# Shaping an antibody Fv against a DUF4286 family protein

Target, a DUF4286 family protein: MAEYKLLVLSNPVDGQDEEFNHWYDTVHLPDVLAVDGVVGAERFRLLSGDRWRYLAIYSLECDDPASVEAELMARAGTERMQMSAAFNLSDFFMGSAQSLAPYRPA

Starting Fv, numbered sequentially along each chain: VH: EVKLVESGGGLVQPGGSLSLSCAASGFDFDIYVMTWVRQPPGKALEWLALIMNYRGYITTEYSASVKGRFTISRDNSQSILYLQMNALRAEDSATYYCTRSFIFRRPLEYWGQGTTLTVSS VL: DIQMTQSPASLSVSVGETVTITCRATKNIKKAVAWYQQKQGRSPQLLVYAASILYDGVPSRFSGSGSGTQFSLRINSLQSEDFGNYYCQHLSEKDSTFGGGTKLEIK

Predicted structure:
């Protein structure tokens, strides 16, 4: 098993930030954490740029991060992963990543 | 404009085989969940099978009534959904609908006009 | 396997009345329910998803409610174009079965 990060950049439907964040924190994060291989999550509000308002970073421990993504997509919209009308389906990014190497000043 | 056009229905003997197709246009076919639903004459809708493609990972699910006899597949380069039906029975007689759902929500948003299969001796 | 029991099987009502159709799931499915309308000779059309979210373009006289195992579709001030068949559907990772349908007829 290797360690990866899964990044989700997303926007709420205009004017629905409160519903979006409530659903995300109370319904969505638990449902994502229930997927095998997802071991942690942290959410962020972006402070700069105007493309995305929110970022979720999931920590993955798995053999193949693409299979975790596929399982997440297979559950979305079912009782195992209920989606909110406040999530802008036309405007999100999801992708996994692996560290290339930490860089620190000498 | 989203369009779904089913074809391939007809008259088949019990035990026979038939392949249905659904030509899709007006959307990026690769990223959508596609579903077959049937309706026997005068009866309720029956969900049959779905197929999802996520970056090359294919997921399929079948109802118990058709599992092992029917195979759902898709050709993403041509935007065609297929249903291969084997070991056909009289109770498979129905109008067959091709449907497209939301990417994440799986309710059936767009429906074709249907193609009719009759299984009789 | 999750089954949806839809009732009533048929209903005879007059234009302007309020109608409620119900579905019961054999297992807690939270809000994973959709509702469809099918007019005679036509393909079904989506009305409601996630139990209570109205699909774009559907008149506001339609509404969905429920959670867990009990769900309802309500039609206020029924119009002549609302007659036809109505179906609920549960949305599961493994299957997505429909209820048996409700035929809505003019009295």
């Amino acid at each position: 098993m290797a360690e990866y990060k899964l990044l989700v950049l997303s926007n709420p439907v205009d004017g629905q930030d409160e519903e979006f964040n409530h659903w995300y924190d109370t319904v969505h994060l638990p449902d994502v954490l229930a997927v095998d291989g997802v071991v942690g999550a942290e959410r962020f509000r972006l402070l700069s740029g105007d493309r995305w308002r929110y970022l979720a970073i999931y920590s993955l421990e798995c053999d193949d991060p693409a299979s975790v993504e596929a399982e997440l997509m297979a559950r979305a919209g079912t009782e195992r992963m209920q989606m909110s009308a406040a999530f802008n389906l036309s405007d999100f990014f999801m992708g996994s990543a692996q560290s290339l190497a930490p860089y620190r000043p000498a | 404009e989203v369009k779904l056009v089913e074809s391939g229905g007809g008259l088949v003997q019990p035990g026979g085989s038939l392949s249905l197709s659904c030509a899709a246009s007006g959307f990026d076919f690769d990223i959508y969940v596609m579903t077959w639903v049937r309706q026997p004459p005068g009866k309720a809708l029956e969900w049959l099978a779905l197929i999802m493609n996520y970056r090359g990972y294919i997921t399929t699910e079948y109802s118990a009534s058709v599992k092992g006899r029917f195979t759902i597949s898709r050709d993403n380069s041509q935007s065609i959904l297929y249903l291969q039906m084997n070991a056909l029975r009289a109770e498979d007689s129905a109008t067959y609908y091709c449907t497209r759902s939301f990417i994440f929500r799986r309710p059936l948003e767009y429906w074709g006009q249907g193609t009719t299969l009759t299984v009789s001796s | 396997d999750i089954q949806m029991t839809q009732s009533p099987a048929s209903l005879s009502v007059s234009v302007g009345e309020t109608v409620t159709i119900t579905c019961r799931a054999t297992k807690n499915i939270k809000k994973a329910v959709a509702w469809y309308q099918q007019k005679q000779g036509r393909s079904p059309q989506l009305l409601v998803y996630a139990a209570s979210i109205l699909y774009d373009g559907v008149p506001s006289r339609f509404s969905g409610s429920g959670s867990g195992t009990q769900f309802s579709l309500r039609i206020n001030s029924l119009q002549s174009e609302d007659f036809g068949n109505y179906y609920c559907q549960h949305l599961s990772e493994k299957d997505s079965t429909f209820g048996g349908g409700t035929k809505l007829e003019i009295k």

All structures here are predicted, and the binding outcomes are computed from them rather than measured.

## CDR-H2, CDR-H3 and CDR-L1

Compare the heavy Tyr54→Asp + heavy Arg105→His variant with its parent, the starting design: which is predicted to bind more tightly? The parent, by far. Heavy Tyr54, in CDR-H2, hydrogen-bonds to target Glu69 and rests against Ala70, Met73 and Met94, while heavy Arg105, in CDR-H3, touches target Leu89. The variant cannot be placed reliably on the target. Aspartate would remove the ring and bring a negative charge near target Glu69, a plausible cause, but this step does not separate the two mutations.

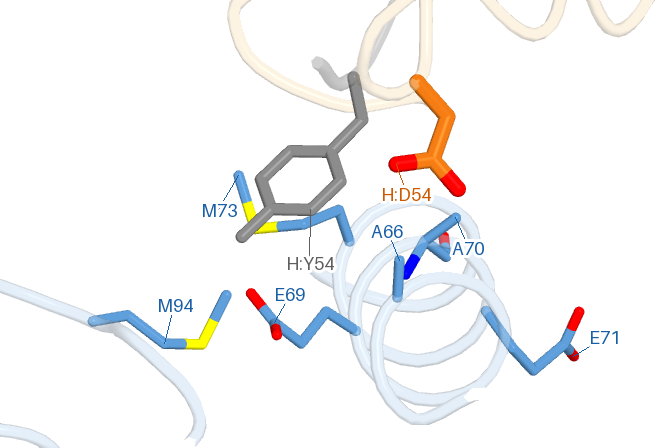
Heavy Tyr54→Asp laid onto the parent's pose, with the old side chain gray, the new one orange, and target residues including Glu69, Met73 and Met94 blue. Dashes in these pictures mark polar contacts in a single prediction; the discussion ignores those that don't recur across predictions.

Is light Lys30→Arg expected to give a stronger binder than the parent, or a weaker one? A stronger one, and it becomes the new parent. This CDR-L1 residue keeps its hydrogen bond to the backbone of target Glu79 and its contact with Gln82, and adds a salt bridge to target Asp31. Arginine's longer reach and broad charged group probably let it serve all these partners at once.

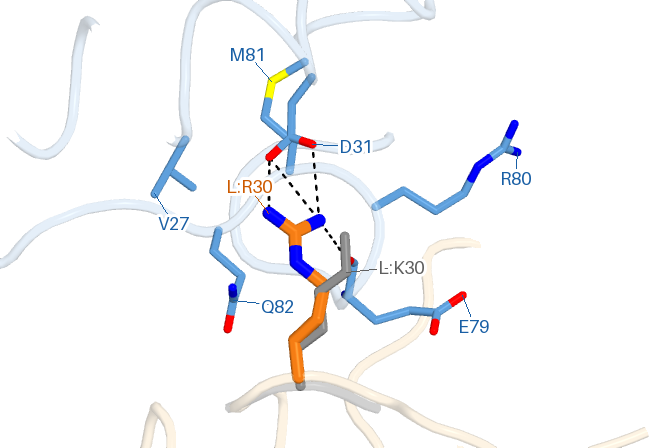
Light Lys30→Arg beside target Asp31, Glu79 and Gln82.

What is the computed verdict on heavy Tyr54→Glu? Strongly detrimental. With no dependable pose, there are no new contacts to read, but this time the loss traces to position 54 alone. Glutamate likely makes a poor neighbor for acidic target Glu69 and a poor substitute for a ring against target Met73 and Met94.

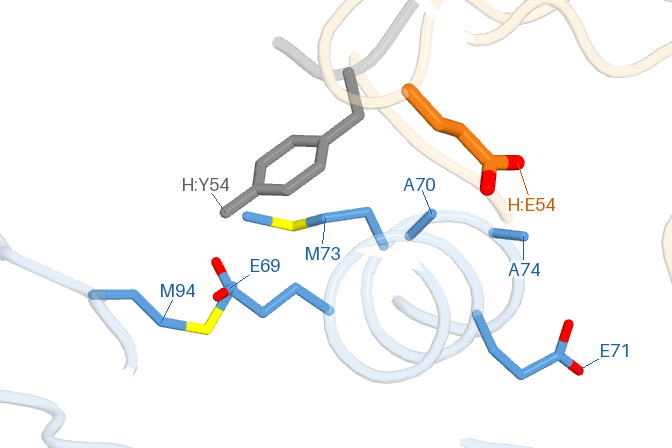
Heavy Tyr54→Glu laid onto the parent's pose, near target Glu69, Ala70, Met73 and Met94.

## CDR-H3 and its neighboring loops

Would heavy Ile103→Tyr make predicted binding worse or better? Neither, so the parent stays. Both side chains at this CDR-H3 position touch target Met73, and the ring finds no further partner. Elsewhere, light Arg30 gains a hydrogen bond to target Gln82, while some packing against target Gly77 and Arg80 is lost.

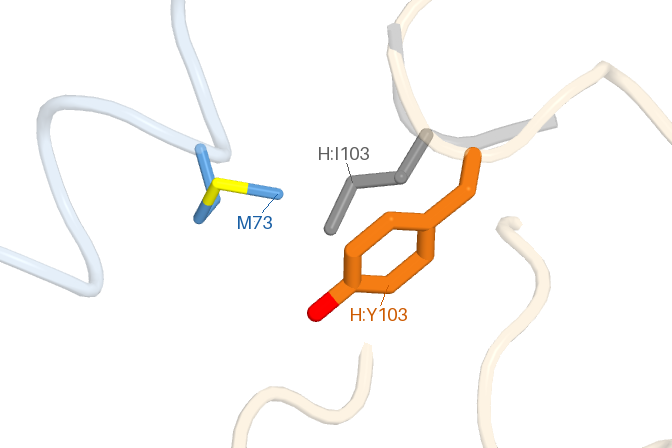
Heavy Ile103→Tyr next to target Met73.

Set heavy Phe104→Arg + light Ser92→Thr beside the parent: which is modelled as the tighter binder? The parent, by a wide margin. Heavy Phe104 sits in a hydrophobic patch formed by target Met73, Ala76, Phe87, Leu89 and Phe92, of which arginine retains only Met73 and Phe92. In CDR-L3, light Ser92 grazes target Thr78, whereas threonine leans on Glu79. A charge in the oily patch is the likelier problem, though neither mutation is tested alone.

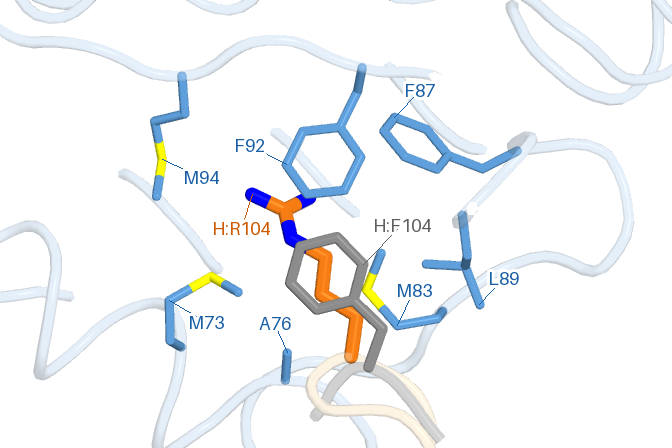
Heavy Phe104→Arg among target Met73, Phe87, Leu89 and Phe92.

Which better describes the prediction for heavy Tyr54→Phe + heavy Arg106→Lys: stronger than the parent, or weaker? Much weaker. Both mutations look conservative, yet no trustworthy pose emerges. Phenylalanine lacks the hydroxyl that can bond to target Glu69. Lysine may fail to replace heavy Arg106, which bonds to the backbone of target Ala74 and lies along Gly77 and Thr78. Either change, or both, could be responsible.

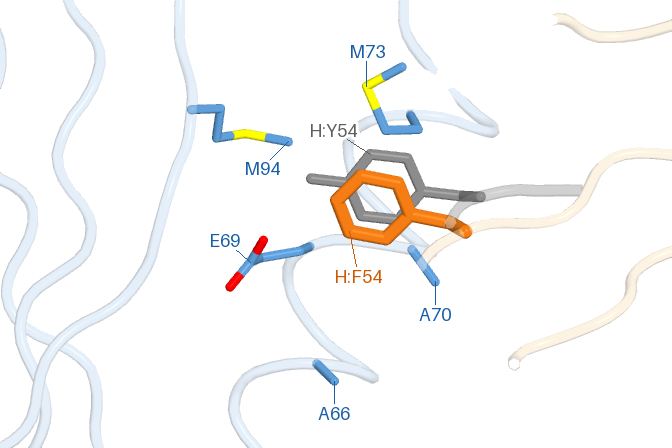
Heavy Tyr54→Phe with target Glu69, Ala70, Met73 and Met94.

## CDR-L3

How do the predictions judge light Glu93→Tyr? Beneficial, and it is carried forward. The glutamate forms a salt bridge with target Arg80. Tyrosine gives that up, but hydrogen-bonds to target Glu71, lies against Glu71, Ala74, Arg75 and Arg80, and bonds through its backbone to Glu79. A neutral, polar ring seems to suit this mixed-charge surface better than an acid does. CDR-H3 contacts shift too: heavy Arg105 gains a bond to the backbone of target Ser84, while heavy Phe102 and Ile103 lose their packing.

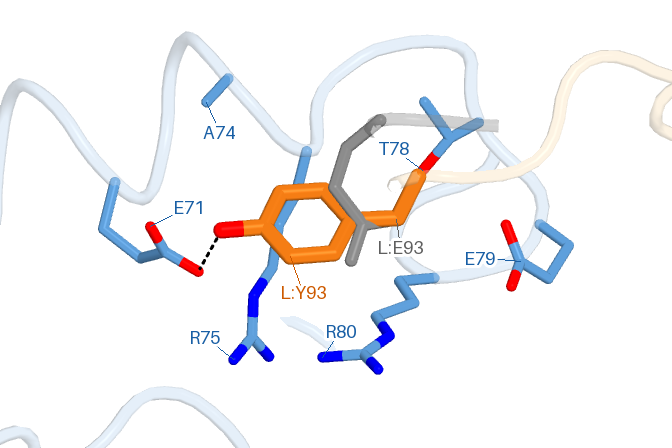
Light Glu93→Tyr among target Glu71, Ala74, Arg75, Glu79 and Arg80.

## Around the target's hydrophobic patch

Would heavy Phe102→Gln be expected to worsen binding or improve it? Neither, and the parent is kept. This CDR-H3 phenylalanine has no lasting contact with the target, and glutamine only brushes target Leu89, so little appears to be at stake. Nearby, heavy Arg106 gains hydrogen bonds to the target backbone as heavy Arg105 loses its own.

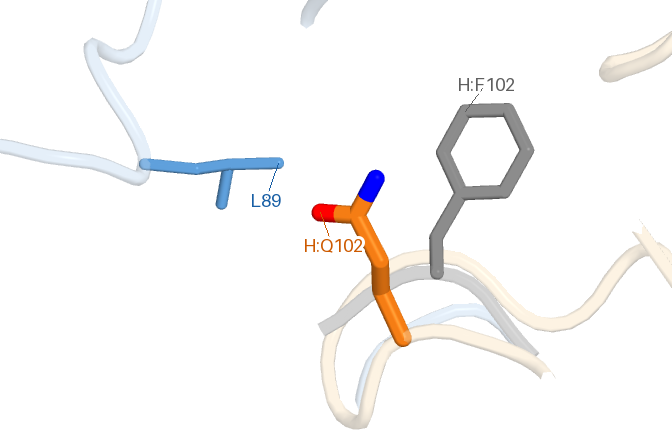
Heavy Phe102→Gln near target Leu89.

Between heavy Met52→Leu and the parent, which has the tighter predicted binding? They look equivalent, so methionine stays. It touches target Ala74 from CDR-H2, and leucine touches Met73 as well. The two similarly sized hydrophobic side chains apparently do much the same job.

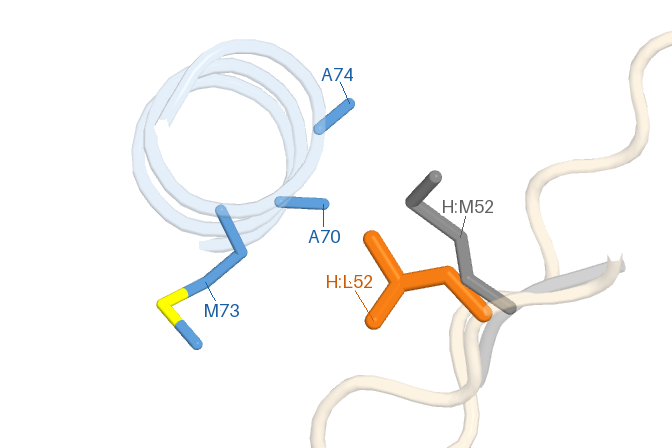
Heavy Met52→Leu facing target Ala70, Met73 and Ala74.

## Along the target's Gly77 loop

Does heavy Arg106→Tyr + light Ser92→Val model as a stronger binder than the parent, or a weaker one? A far weaker one. Tyrosine makes no steady contact where arginine holds the backbone of target Ala74 and covers Gly77 and Thr78. Heavy Arg105 takes over the Ala74 bond but leaves target Ser84 and Leu89. Light Val92 presses on target Glu79, which serine only skims. Losing arginine's hydrogen-bond donors is a reasonable explanation, but the valine may contribute.

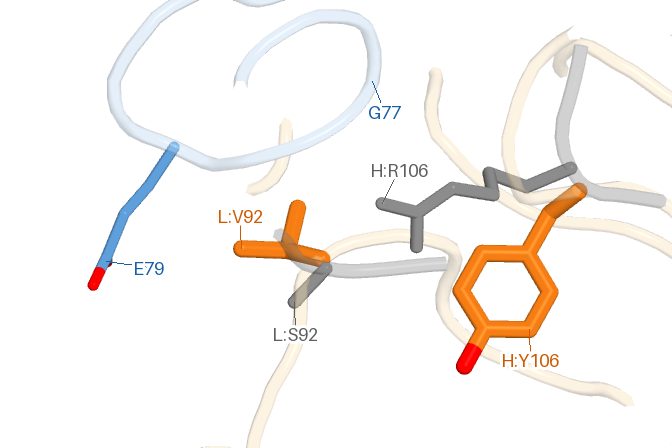
Heavy Arg106→Tyr + light Ser92→Val near target Gly77 and Glu79, with the parent laid onto the new pose.

What is the predicted verdict on light Leu91→Thr? Neutral, and it is not adopted. This CDR-L3 leucine shares a backbone-to-backbone hydrogen bond with target Glu79, whereas threonine makes only glancing contact with target Gly77, Thr78 and Glu79. The contacts do not explain why losing the bond costs so little.

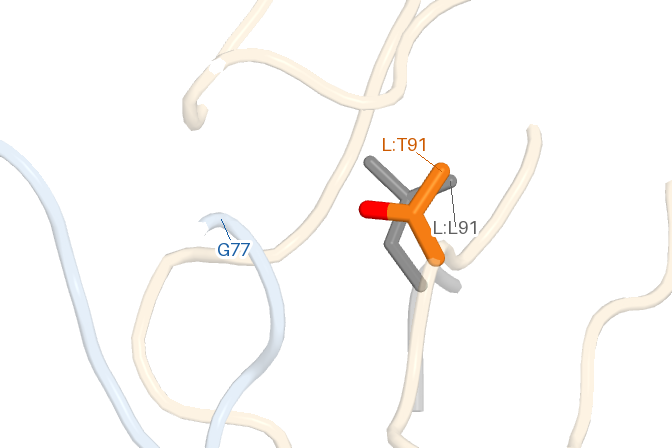
Light Leu91→Thr beside target Gly77.

## Edges and center of the interface

In the model, would heavy Tyr57→Val make binding worse or better? Neither, so tyrosine remains. From CDR-H2 it hydrogen-bonds to target Asp64 and spans Ala66, Ser67 and Ala70, while valine reaches only Ala70. This suggests that even a well-connected residue can add little to predicted affinity.

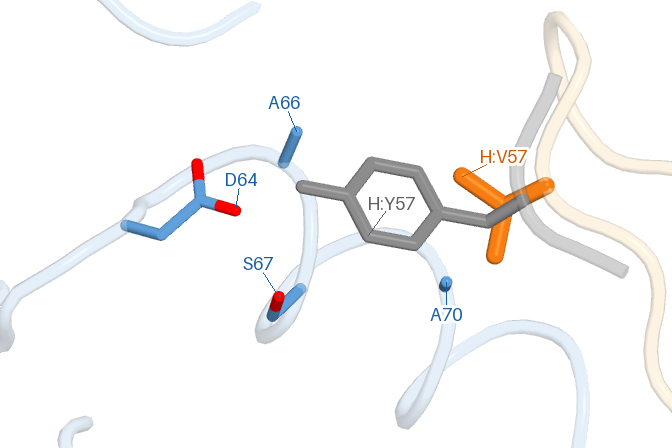
Heavy Tyr57→Val with target Asp64, Ala66, Ser67 and Ala70.

Compare heavy Phe104→Trp with the parent: which is computed to hold the target more tightly? Neither, and the parent stands. Here phenylalanine contacts target Met73, Leu89 and Phe92, and tryptophan adds Ala76 and Met94. The patch seems to accept a larger ring without rewarding it.

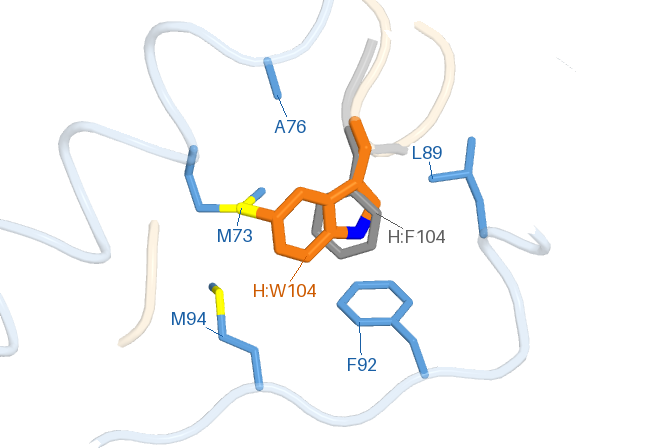
Heavy Phe104→Trp among target Met73, Ala76, Leu89, Phe92 and Met94.

Is heavy Phe102→Gln + heavy Phe104→Met predicted to bind more strongly than the parent, or more weakly? More strongly, and both mutations are kept. Heavy Met104 retains the ring's contacts with target Met73, Leu89 and Phe92 and adds Ala76, Met83 and Phe87. Heavy Gln102 again only brushes target Leu89. Heavy Ile103 also regains target Met73, and heavy Arg106 bonds to the backbone of target Ala76.

Because the glutamine alone is neutral on the same parent, the gain probably comes from methionine, whose flexible chain may follow the patch more closely than a rigid ring. It could still depend on the pairing.

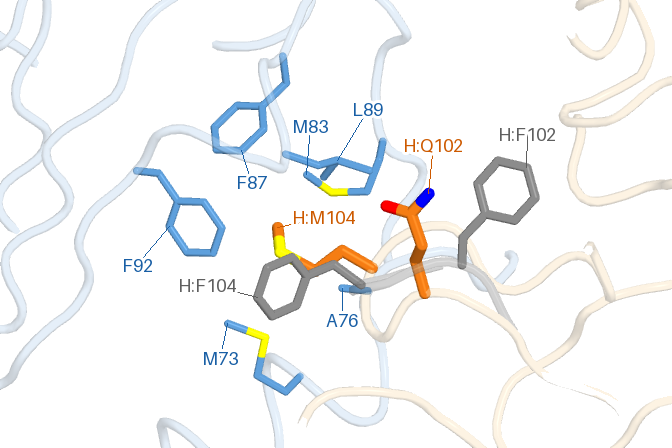
Heavy Phe102→Gln + heavy Phe104→Met with target Met73, Ala76, Met83, Phe87, Leu89 and Phe92.

What verdict does the model give heavy Arg106→Ser + light Ile53→Asp? Strongly detrimental. Serine loses arginine's bonds to the backbone of target Ala74 and Ala76, and aspartate, in CDR-L2, loses isoleucine's faint contact with target Ala85. The disruption spreads: heavy Met104 leaves target Met73 and Ala76, and heavy Arg55 loses its bond to the backbone of target Met94. Serine is probably too short to stand in for arginine, although the new negative charge may also matter.

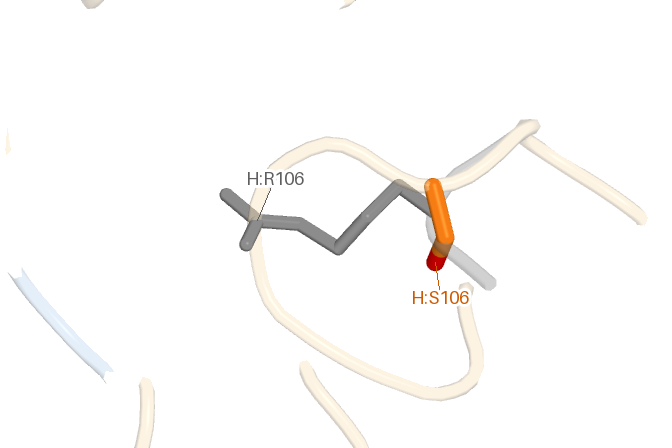
Heavy Arg106→Ser, with the parent laid onto the new pose.

## The whole interface

The best design carries light Lys30→Arg + light Glu93→Tyr + heavy Phe102→Gln + heavy Phe104→Met. It is predicted to bind far better than the starting Fv, and its interface is modelled with confidence.

Its sequence: VH: EVKLVESGGGLVQPGGSLSLSCAASGFDFDIYVMTWVRQPPGKALEWLALIMNYRGYITTEYSASVKGRFTISRDNSQSILYLQMNALRAEDSATYYCTRSQIMRRPLEYWGQGTTLTVSS VL: DIQMTQSPASLSVSVGETVTITCRATKNIRKAVAWYQQKQGRSPQLLVYAASILYDGVPSRFSGSGSGTQFSLRINSLQSEDFGNYYCQHLSYKDSTFGGGTKLEIK

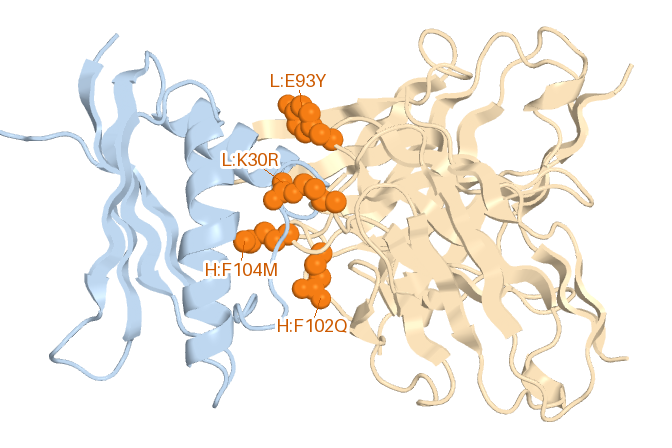
The final complex, with the target pale blue, the binder pale orange, and side chains that differ from the start as orange spheres.

The predictions favor a hydrophobic side chain at heavy 104, against the target patch around Met73, Leu89 and Phe92. Methionine, tested alongside heavy Gln102, does best. On the light chain they favor arginine at 30, reaching target Asp31, and tyrosine at 93, lying across target Glu71 and Arg80.

They also favor keeping heavy Tyr54 against target Glu69 and heavy Arg106 against the target backbone near Ala74, though the evidence for Arg106 comes entirely from paired mutations. Heavy Arg55 forms a salt bridge with target Glu69 but is never varied. Heavy 52, 57, 102 and 103 and light 91 each tolerate the substitution tried.

The predictions argue against an acid at heavy 54 and, less certainly, against arginine at heavy 104 or replacing heavy Arg106, even with lysine.